# Nanobody edits against a DUF7832 domain-containing protein

The target is a DUF7832 domain-containing protein from Neisseriaceae.

Target sequence: MHYDHISFHLDNYPQDLAPQQAAHHIGYYYAWAVSQNLHSEAASRLPTFHLLKNGYISGTTFVLSELGGGIDETCFNELGNRFTQYYYEDEDEGYGHFINDYFQALDLDSESGFYRTADAPEIQQKLNIVFQAAFEKWRNSLQ

Starting nanobody, numbered sequentially along the chain: QVQLQESGGGLVQPGGSLRLSCAASGTSGRIFNMGWYRQAPGKERELVASIRLFRPDKYAESVEGRFTISRDNVKNTLYLQMNSLKPEDTAMYYCRDRLTDSWGQGTQVTVSS

In silico complex, binder last:
């Protein structure tokens, strides 16, 4: 079962955007997760994994080329799955803490603007700070 | 900083209708990821209805089919249309912006015969 996939977003998707733009938020999250070693052993064996980890390709590129356009439980180790289920997949309120942080960090005000966010290193750096803060807060709350 | 102001509460007979409004100010954004909550005397605050990004609107079982949540992004206003009201719907009603975790002051709804 996927946590997220580009195909989940194509209903009511902006008609002037390529479908691959729906992978940007997914890619940003996964690239951060890799930087924190939250990825699975299986993911680390994918052909371009080291390019992602070393910053030569974006999370979007990796998600589209190696993960089939989405993320699921097989993409993460045990700790990564626990955090992703908490942060990214929030069943009770309808949306996860991830989407709230993403919108706030990028000053987004619409679903259309959400999909128009570029795939850029400076955005990744900004989001990494936000994701890391959420991860540290969550991890501390487990004690 | 987001400020939320509820209105439209009042006294109504069972079977009646009310429309609640929640005006949002202090934000540059459109209304999204917001919800209505209620708290009856002696009870915990509970979700009534919420607008969800990328998912259908959510309703508490006790109000499904009777209440309708909606929004006007031009007016930056969230609405709750409440039909077929019951005495059990008596509560203070609050709107919440889940993006900023902001709450309004509330508007009282009283359903009595």
């Amino acid at each position: 079962m996927h946590y997220d996939h580009i195909s989940f977003h194509l209903d009511n998707y902006p008609q002037d955007l390529a479908p691959q733009q729906a992978a940007h938020h997914i890619g940003y999250y996964y690239a951060w997760a890799v930087s924190q070693n939250l990825h699975s052993e299986a993911a680390s064996r994918l052909p371009t994994f080291h390019l992602l980890k070393n910053g030569y390709i974006s999370g979007t590129t990796f998600v589209l080329s190696e993960l089939g356009g989405g993320i699921d439980e097989t993409c993460f180790n045990e700790l990564g799955n626990r955090f992703t289920q908490y942060y990214y997949e929030d069943e009770d309120e309808g949306y996860g803490h991830f989407i709230n942080d993403y919108f706030q960090a990028l000053d987004l005000d619409s679903e259309s603007g959400f999909y128009r966010t570029a795939d850029a290193p400076e955005i990744q750096q900004k989001l990494n700070i936000v994701f890391q803060a959420a991860f540290e807060k969550w991890r501390n709350s487990l004690q | 900083q987001v400020q939320l102001q509820e209105s439209g509460g009042g006294l109504v007979q069972p079977g009646g209708s009310l429309r609640l409004s929640c005006a949002a100010s202090g934000t540059s954004g459109r209304i999204f990821n917001m919800g209505w909550y209620r708290q009856a005397p002696g009870k915990e605050r509970e979700l009534v209805a919420s607008i969800r990004l990328f998912r259908p609107d959510k309703y508490a079982e006790s109000v499904e089919g009777r209440f309708t949540i909606s929004r006007d992004n031009v007016k930056n206003t969230l609405y709750l249309q409440m039909n077929s009201l019951k005495p059990e719907d008596t509560a203070m009603y609050y709107c919440r912006d889940r993006l900023t975790d902001s709450w309004g002051q509330g508007t009282q709804v009283t359903v009595s015969s």

All structures and binding effects described here are computed, not measured.

## Mutant 1: Arg52→Trp/Leu53→His/Lys58→Gln

These CDR2 edits give weaker predicted binding than the starting design. They remove positive charge and introduce aromatic rings, but neither design has a reliable placement on the target, so contacts cannot explain the decline.

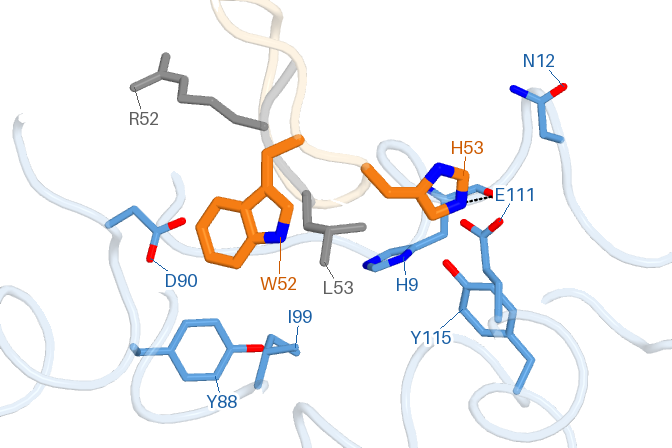
Leu53→His and Arg52→Trp near target Tyr88, Asp90 and Ile99, with the old binder overlaid on the new pose, old side chains gray, new ones orange and target residues blue. Throughout, dashed lines are the polar contacts of just the one model drawn; the text follows the consensus of the predictions, so the two can differ.

## Mutant 2: Ser28→Arg/Phe32→Arg/Leu53→Phe/Phe54→Tyr

Predicted affinity is about unchanged when CDR1 gains arginines and CDR2 becomes more aromatic. The binding geometry remains uncertain, and the starting sequence is still the best design so far.

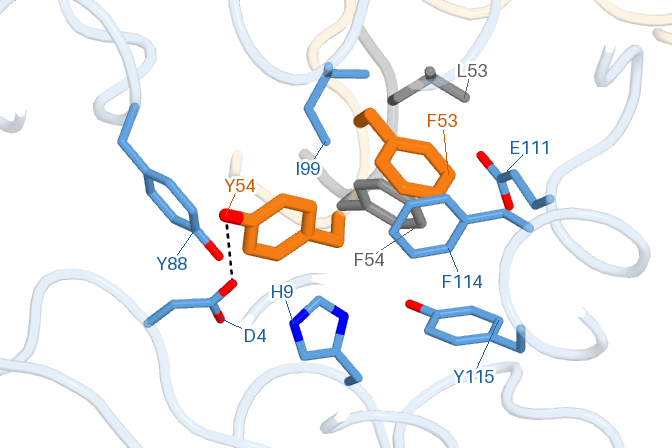
Phe54→Tyr and Leu53→Phe with target His9, Ile99, Phe114 and Tyr115.

## Mutant 3: Phe32→Asn/Asn33→Asp/Arg52→Ser

With small polar or acidic residues at these CDR1 and CDR2 positions, predicted affinity decreases. The binder loses a hydrophobic ring and becomes more negative, though there is no dependable pose to show whether either matters. The edits are dropped.

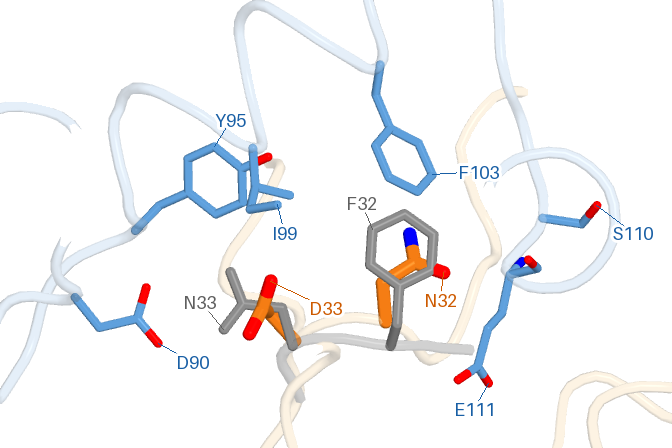
Phe32→Asn and Asn33→Asp near target Tyr95, Ile99 and Phe103, with the old binder overlaid on the new pose.

## Mutant 4: Ser28→Gly/Gly29→Lys/Ser50→Arg

This combination leaves predicted binding roughly level with the start. Extra positive charge in CDR1 and CDR2 does not settle the nanobody into a clear position, and the starting design stays.

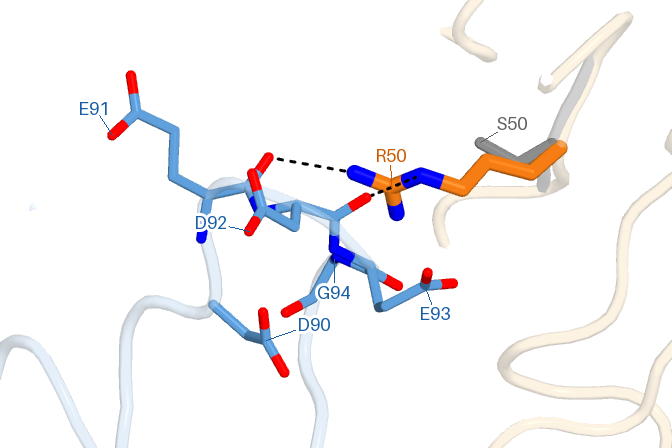
Ser50→Arg beside target Asp90 through Gly94, with the old binder overlaid on the new pose.

## Mutant 5: Arg30→Asp/Phe32→Ile/Leu53→Ile/Arg98→Leu

Predicted binding is much stronger with these edits across all three CDRs, and a defined pose emerges. In CDR1, Asp30 makes a backbone-to-backbone hydrogen bond with target Asp109, rests against Ser110 and hydrogen-bonds to the backbone of Glu111, despite lying near that residue's like charge.

Binder Ile32 packs against target Phe103 and Ser110, while Ile53 in CDR2 meets target Ile99, Phe103 and Glu111. In CDR3, Leu98 lies against target Tyr95 and bonds through its backbone to target Asn100. The aliphatic side chains plausibly suit this largely hydrophobic surface, although no single edit can be credited. This becomes the best design so far.

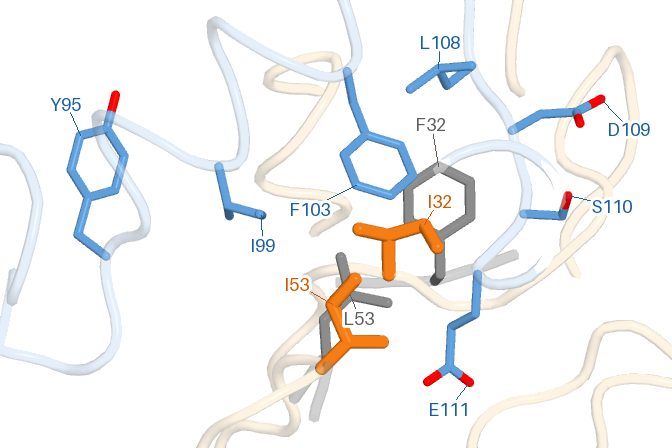
Leu53→Ile and Phe32→Ile with target Ile99, Phe103, Ser110 and Glu111.

## Mutant 6: Asp30→Arg/Phe54→Leu

Restoring Arg30 and shrinking residue 54 lowers predicted affinity sharply. The arginine forms a salt bridge with target Asp107 but gives up the aspartate's hold on target residues 109–111. Binder Phe54 lay against target His9, Ile99, Phe114 and Tyr115; leucine touches Glu111 but no longer reaches His9 or Tyr115.

Elsewhere, binder Ile32, Leu98 and Leu99 also lose interactions. The new salt bridge appears to be poor compensation, and mutant 5 stands.

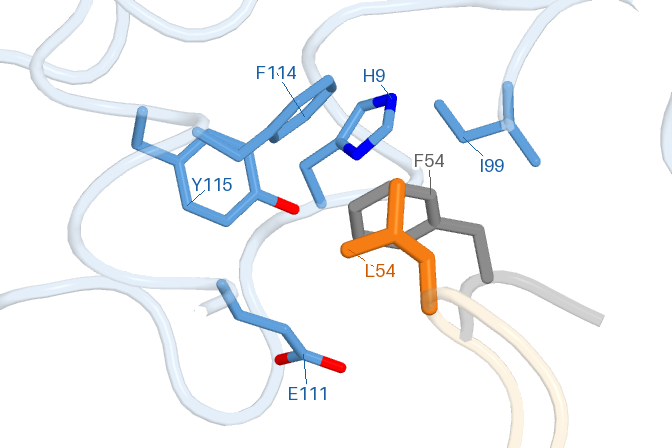
Phe54→Leu among target His9, Ile99, Glu111, Phe114 and Tyr115.

## Mutant 7: Asp30→Asn/Ile32→Phe/Leu99→Arg

Predicted binding is far weaker for this set, and the pose becomes unreliable. Besides altering the CDR1 residues that meet target Phe103 and residues 109–111, it puts a charge in place of CDR3 Leu99. That leucine packed against target Asn100, Phe103 and Gln104, with a backbone hydrogen bond to Gln104. Any of the edits could contribute, and none is kept.

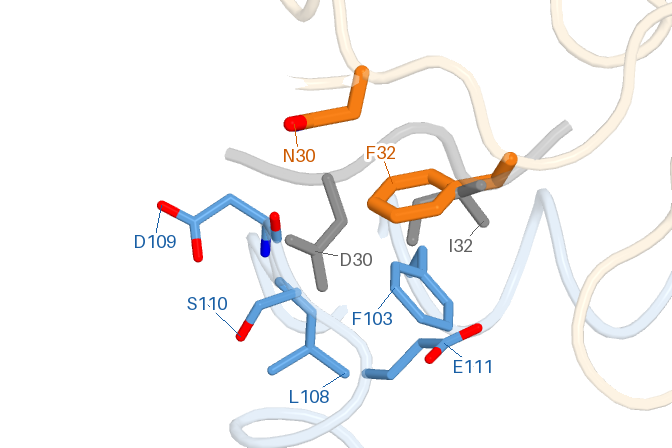
Ile32→Phe and Asp30→Asn near target Phe103, Asp109, Ser110 and Glu111.

## Mutant 8: Asp30→Asn/Ile32→Phe

The CDR1 pair alone also causes a large decrease in predicted affinity relative to mutant 5. Again no trustworthy pose remains, so Arg99 is not needed for the collapse. Neutralizing binder residue 30 may disturb its fit by target Glu111, or the larger residue 32 may crowd target Phe103. Both edits are discarded.

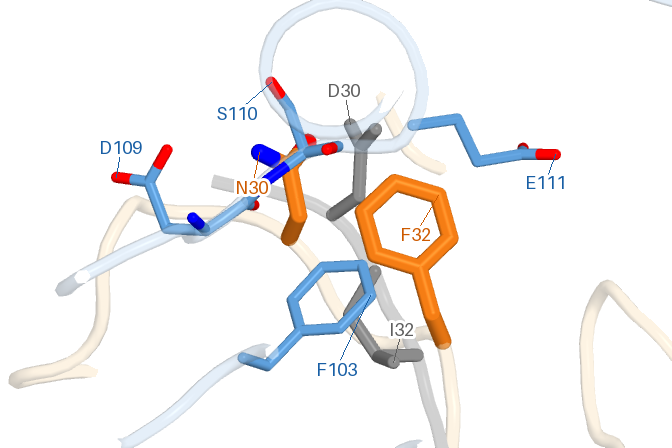
Asp30→Asn and Ile32→Phe overlaid on the earlier design's pose, beside target Phe103 and Asp109 through Glu111.

## Mutant 9: Thr27→Ser/Ser50→Asp/Thr100→Phe

Here predicted affinity is lower than for the best design so far. Binder residue 27 makes no lasting contact in either form, and CDR3 Phe100 loses the threonine's faint touch on target Gln104. In CDR2, Asp50 packs against target Gly94, which serine only grazed, while binder Leu47 loses contact with target Glu93. An added carboxylate may be unwelcome beside this acidic loop. Mutant 5 remains.

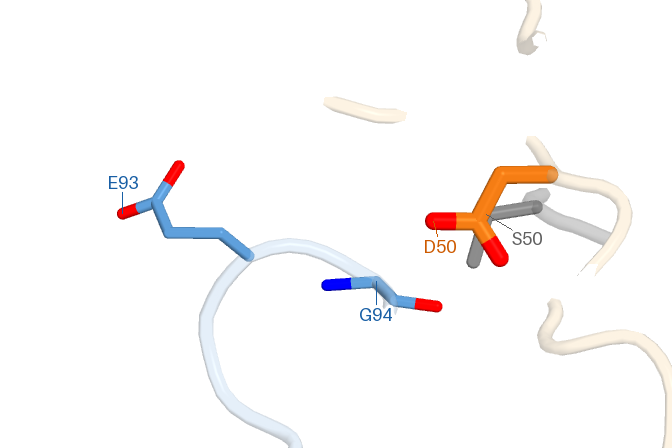
Ser50→Asp next to target Glu93 and Gly94.

## Mutant 10: Gly29→Arg/Ile31→Leu/Leu99→Phe

Predicted affinity increases with these CDR1 and CDR3 edits. Arg29 packs against target Asp109, which glycine hardly reached, while binder residue 31 stays out of steady contact. Binder Phe99 keeps the leucine's partners, target Asn100, Phe103 and Gln104, and its backbone hydrogen bond.

A broader ring on this helix and a positive side chain by an aspartate could both help, even though binder Ile32 slips off target Ser110. All three edits are carried forward.

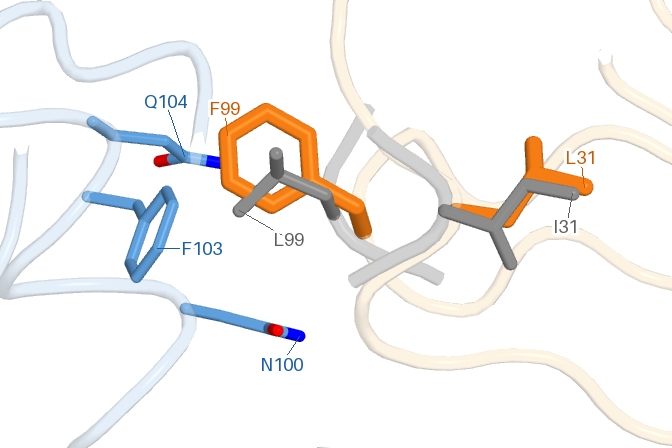
Leu99→Phe and Ile31→Leu, with target Asn100, Phe103 and Gln104.

## Mutant 11: Asp30→Glu/Phe54→Gly

Lengthening the CDR1 acid and removing the CDR2 ring makes predicted binding stronger than in mutant 10. Glu30 preserves the aspartate's interactions with target residues 109–111, without the close approach to the charge of Glu111. Gly54 gives up the ring's packing and only brushes target Asp4, His9 and Tyr115.

Neighboring binder Arg55 gains a hydrogen bond to the backbone of target Tyr3 and packs against Glu89. Binder Ile53 loses target Ile99, and binder Phe99 loses its hydrogen bond to Gln104. Reduced repulsion or a more flexible CDR2 may outweigh these losses. This is now the best design so far.

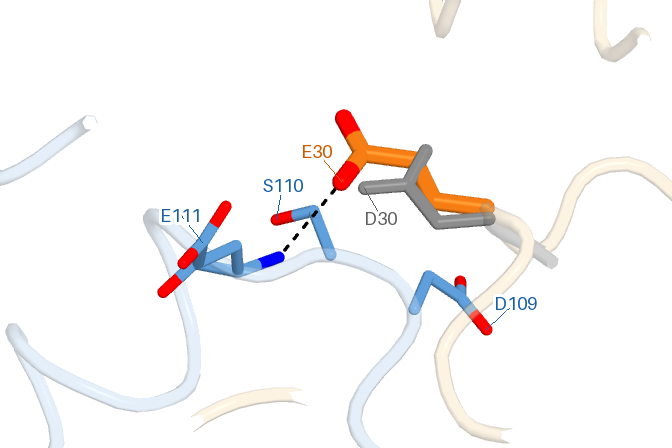
Asp30→Glu alongside target Asp109, Ser110 and Glu111.

## Mutant 12: Glu30→Asn/Leu98→Phe

Predicted affinity decreases steeply with this pair. Binder Asn30 still touches target Ser110 but loses the hydrogen bonds to Asp109 and Glu111. Binder Phe98 contacts target Gly94 as well as Tyr95, yet lacks the leucine's backbone bond to Asn100.

In CDR2, Arg55 gains a salt bridge with target Glu89, while Arg52 and Lys58 lose packing. The missing hydrogen bonds are a likely cost, and mutant 11 is retained.

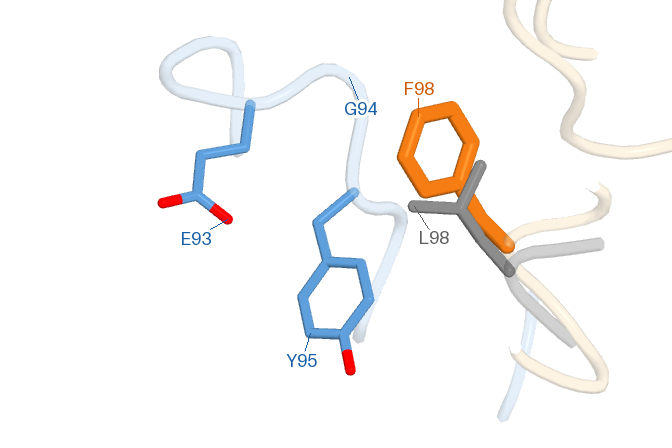
Leu98→Phe by target Glu93, Gly94 and Tyr95.

## Mutant 13: Glu30→Gly/Ile53→Leu

Much weaker predicted binding follows these edits. Binder Gly30 has no steady contact in place of the glutamate's grip on target residues 109–111, although Arg29 finds the backbone of target Leu108. Binder Leu53 keeps target Phe103, Glu111 and Phe114 and adds Ile99. With that packing preserved, position 30 is the likelier cause. Neither edit is adopted.

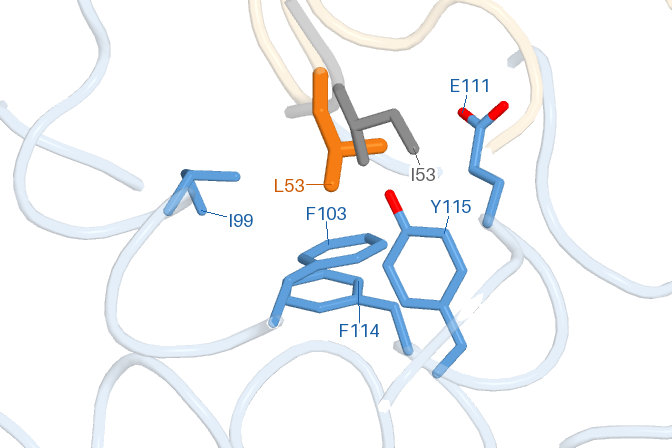
Ile53→Leu among target Ile99, Phe103, Glu111 and Phe114.

## Mutant 14: Ile32→Trp/Arg52→Leu

This mutant's predicted affinity is far lower than that of mutant 11. Binder Trp32 keeps target Phe103 and extends to Asp109. Binder Arg52 had hydrogen-bonded to the backbones of target Glu89 and Asp90, formed a salt bridge with Glu91 and packed against Gly96 and Ile99; leucine meets only Gly94. Losing that polar network probably matters, though the tryptophan's bulk may contribute. Both edits are set aside.

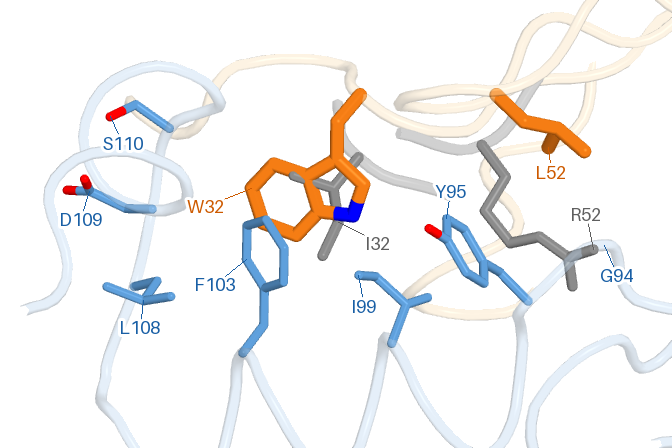
Arg52→Leu and Ile32→Trp with target Gly94, Ile99, Phe103 and Asp109.

## Mutant 15: Ile53→Arg/Gly54→Tyr/Arg96→Phe

Predicted binding becomes much weaker with these CDR2 and CDR3 edits, and no clear pose survives. Binder Gly54 and Arg96 had only marginal contacts, whereas Ile53 sat against target Phe103, Glu111 and Phe114. A charge between those aromatic rings could be costly, as could renewed bulk next door at binder position 54. The best design so far is unchanged.

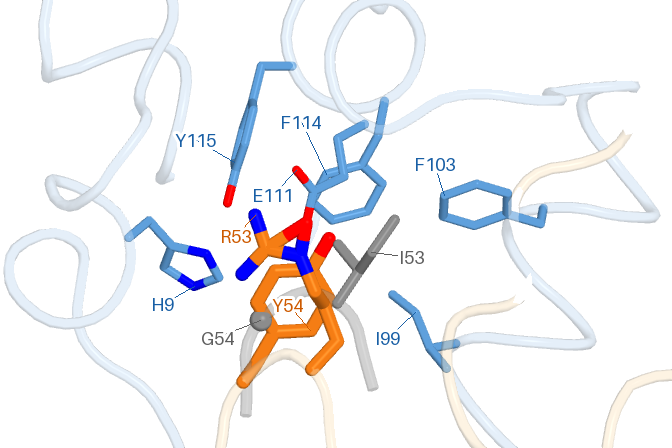
Ile53→Arg and Gly54→Tyr near target His9, Phe103, Phe114 and Tyr115.

## Mutant 16: Glu30→Asp/Leu98→Tyr/Asp101→Asn

Together these edits lower predicted affinity. Binder Asp30 retains the glutamate's interactions, and CDR3 residue 101 has no stable contact either way. Binder Tyr98 keeps target Tyr95 and Asn100, adds packing on Glu93 and Gly94, and hydrogen-bonds to the Glu93 backbone. Binder Ile53 regains target Ile99 as Arg52 loses Gly96. These contacts offer no clear reason for the decline, and mutant 11 stays.

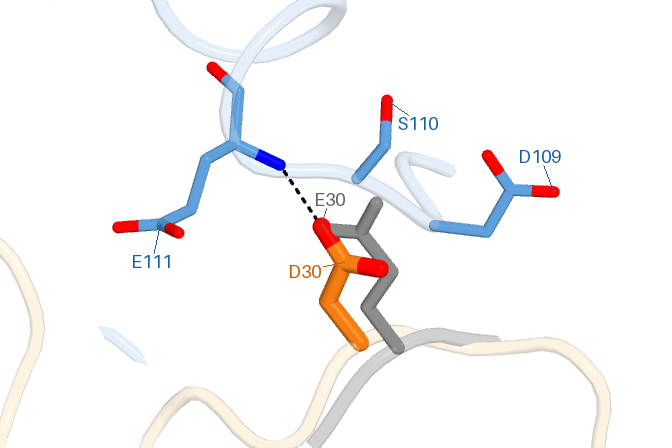
Glu30→Asp beside target Asp109, Ser110 and Glu111.

## Mutant 17: Arg29→Tyr/Ile32→Phe/Asn33→Gln/Lys58→Arg

Predicted binding is weaker with this combination. In CDR1, Tyr29 and Phe32 still pack against target Asp109 and Phe103, respectively, but Gln33 trades the asparagine's hydrogen bond to target Asn100 for contact with Ile99.

In CDR2, Arg58 keeps the lysine's interactions with target Glu91 and adds a salt bridge, while Arg55 loses its own bridge to that residue. Binder Arg96 pairs with target Glu93, and Arg52 leaves target Gly96. The lost hydrogen bond may matter, but its effect is not isolated. The edits are not kept.

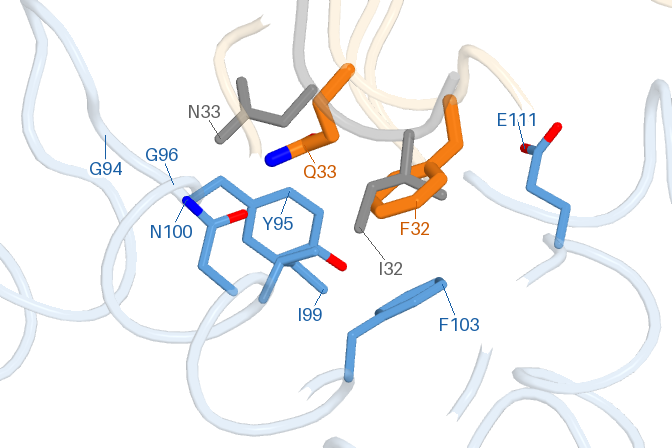
Asn33→Gln and Ile32→Phe with target Ile99, Asn100 and Phe103.

## The final design

Mutant 11 is the overall best, combining its own edits with those of mutants 5 and 10. Its predicted binding is far stronger than the start's, and its modelled interface is moderately confident.

Final sequence: QVQLQESGGGLVQPGGSLRLSCAASGTSRELINMGWYRQAPGKERELVASIRIGRPDKYAESVEGRFTISRDNVKNTLYLQMNSLKPEDTAMYYCRDLFTDSWGQGTQVTVSS

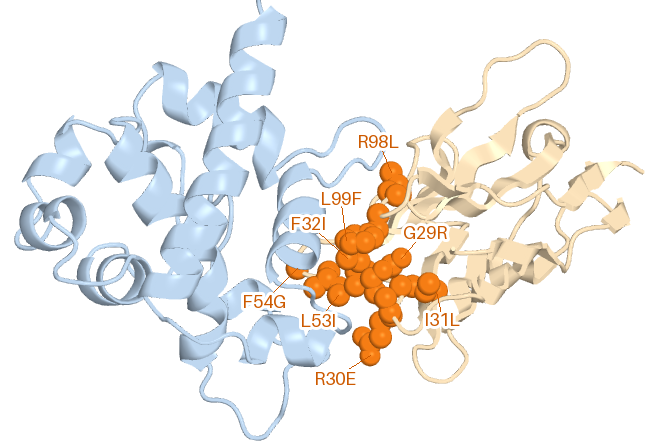
The final complex, with the target pale blue, the binder pale orange and side chains that differ from the start as orange spheres.

## What this target wants from a binder

Every mutant combines several edits, so preferences at individual positions are inferences.

The predictions favor hydrophobic side chains around target Phe103, supplied by binder Ile32, Ile53 and Phe99, with Leu98 against target Tyr95. Target Asn100 pairs with binder Asn33 and the backbone of Leu98. Binder position 54 needs no large side chain in the final design.

At target residues 109–111, the predictions favor an acid at binder position 30, with glutamate in the best design. Its carboxylate may suit the exposed backbone where the target's helix begins. Every mutant that replaces the acid with arginine, asparagine or glycine has much lower predicted affinity. Nearby, binder Arg29 rests on target Asp109, and framework Arg71 forms a salt bridge with Glu111.

The target's acidic stretch from Glu89 to Glu91 is matched by binder Arg52, Arg55 and Lys58, which provide positive charge and hydrogen bonds to its backbone.

The predictions argue against combinations that remove Arg52, put charge at binder position 53, add an acid at 50 or place aromatic rings at 32 or 98. They favor preserving the hydrogen bonds around the hydrophobic patch, since extra salt bridges or packing repeatedly fail to offset other changes.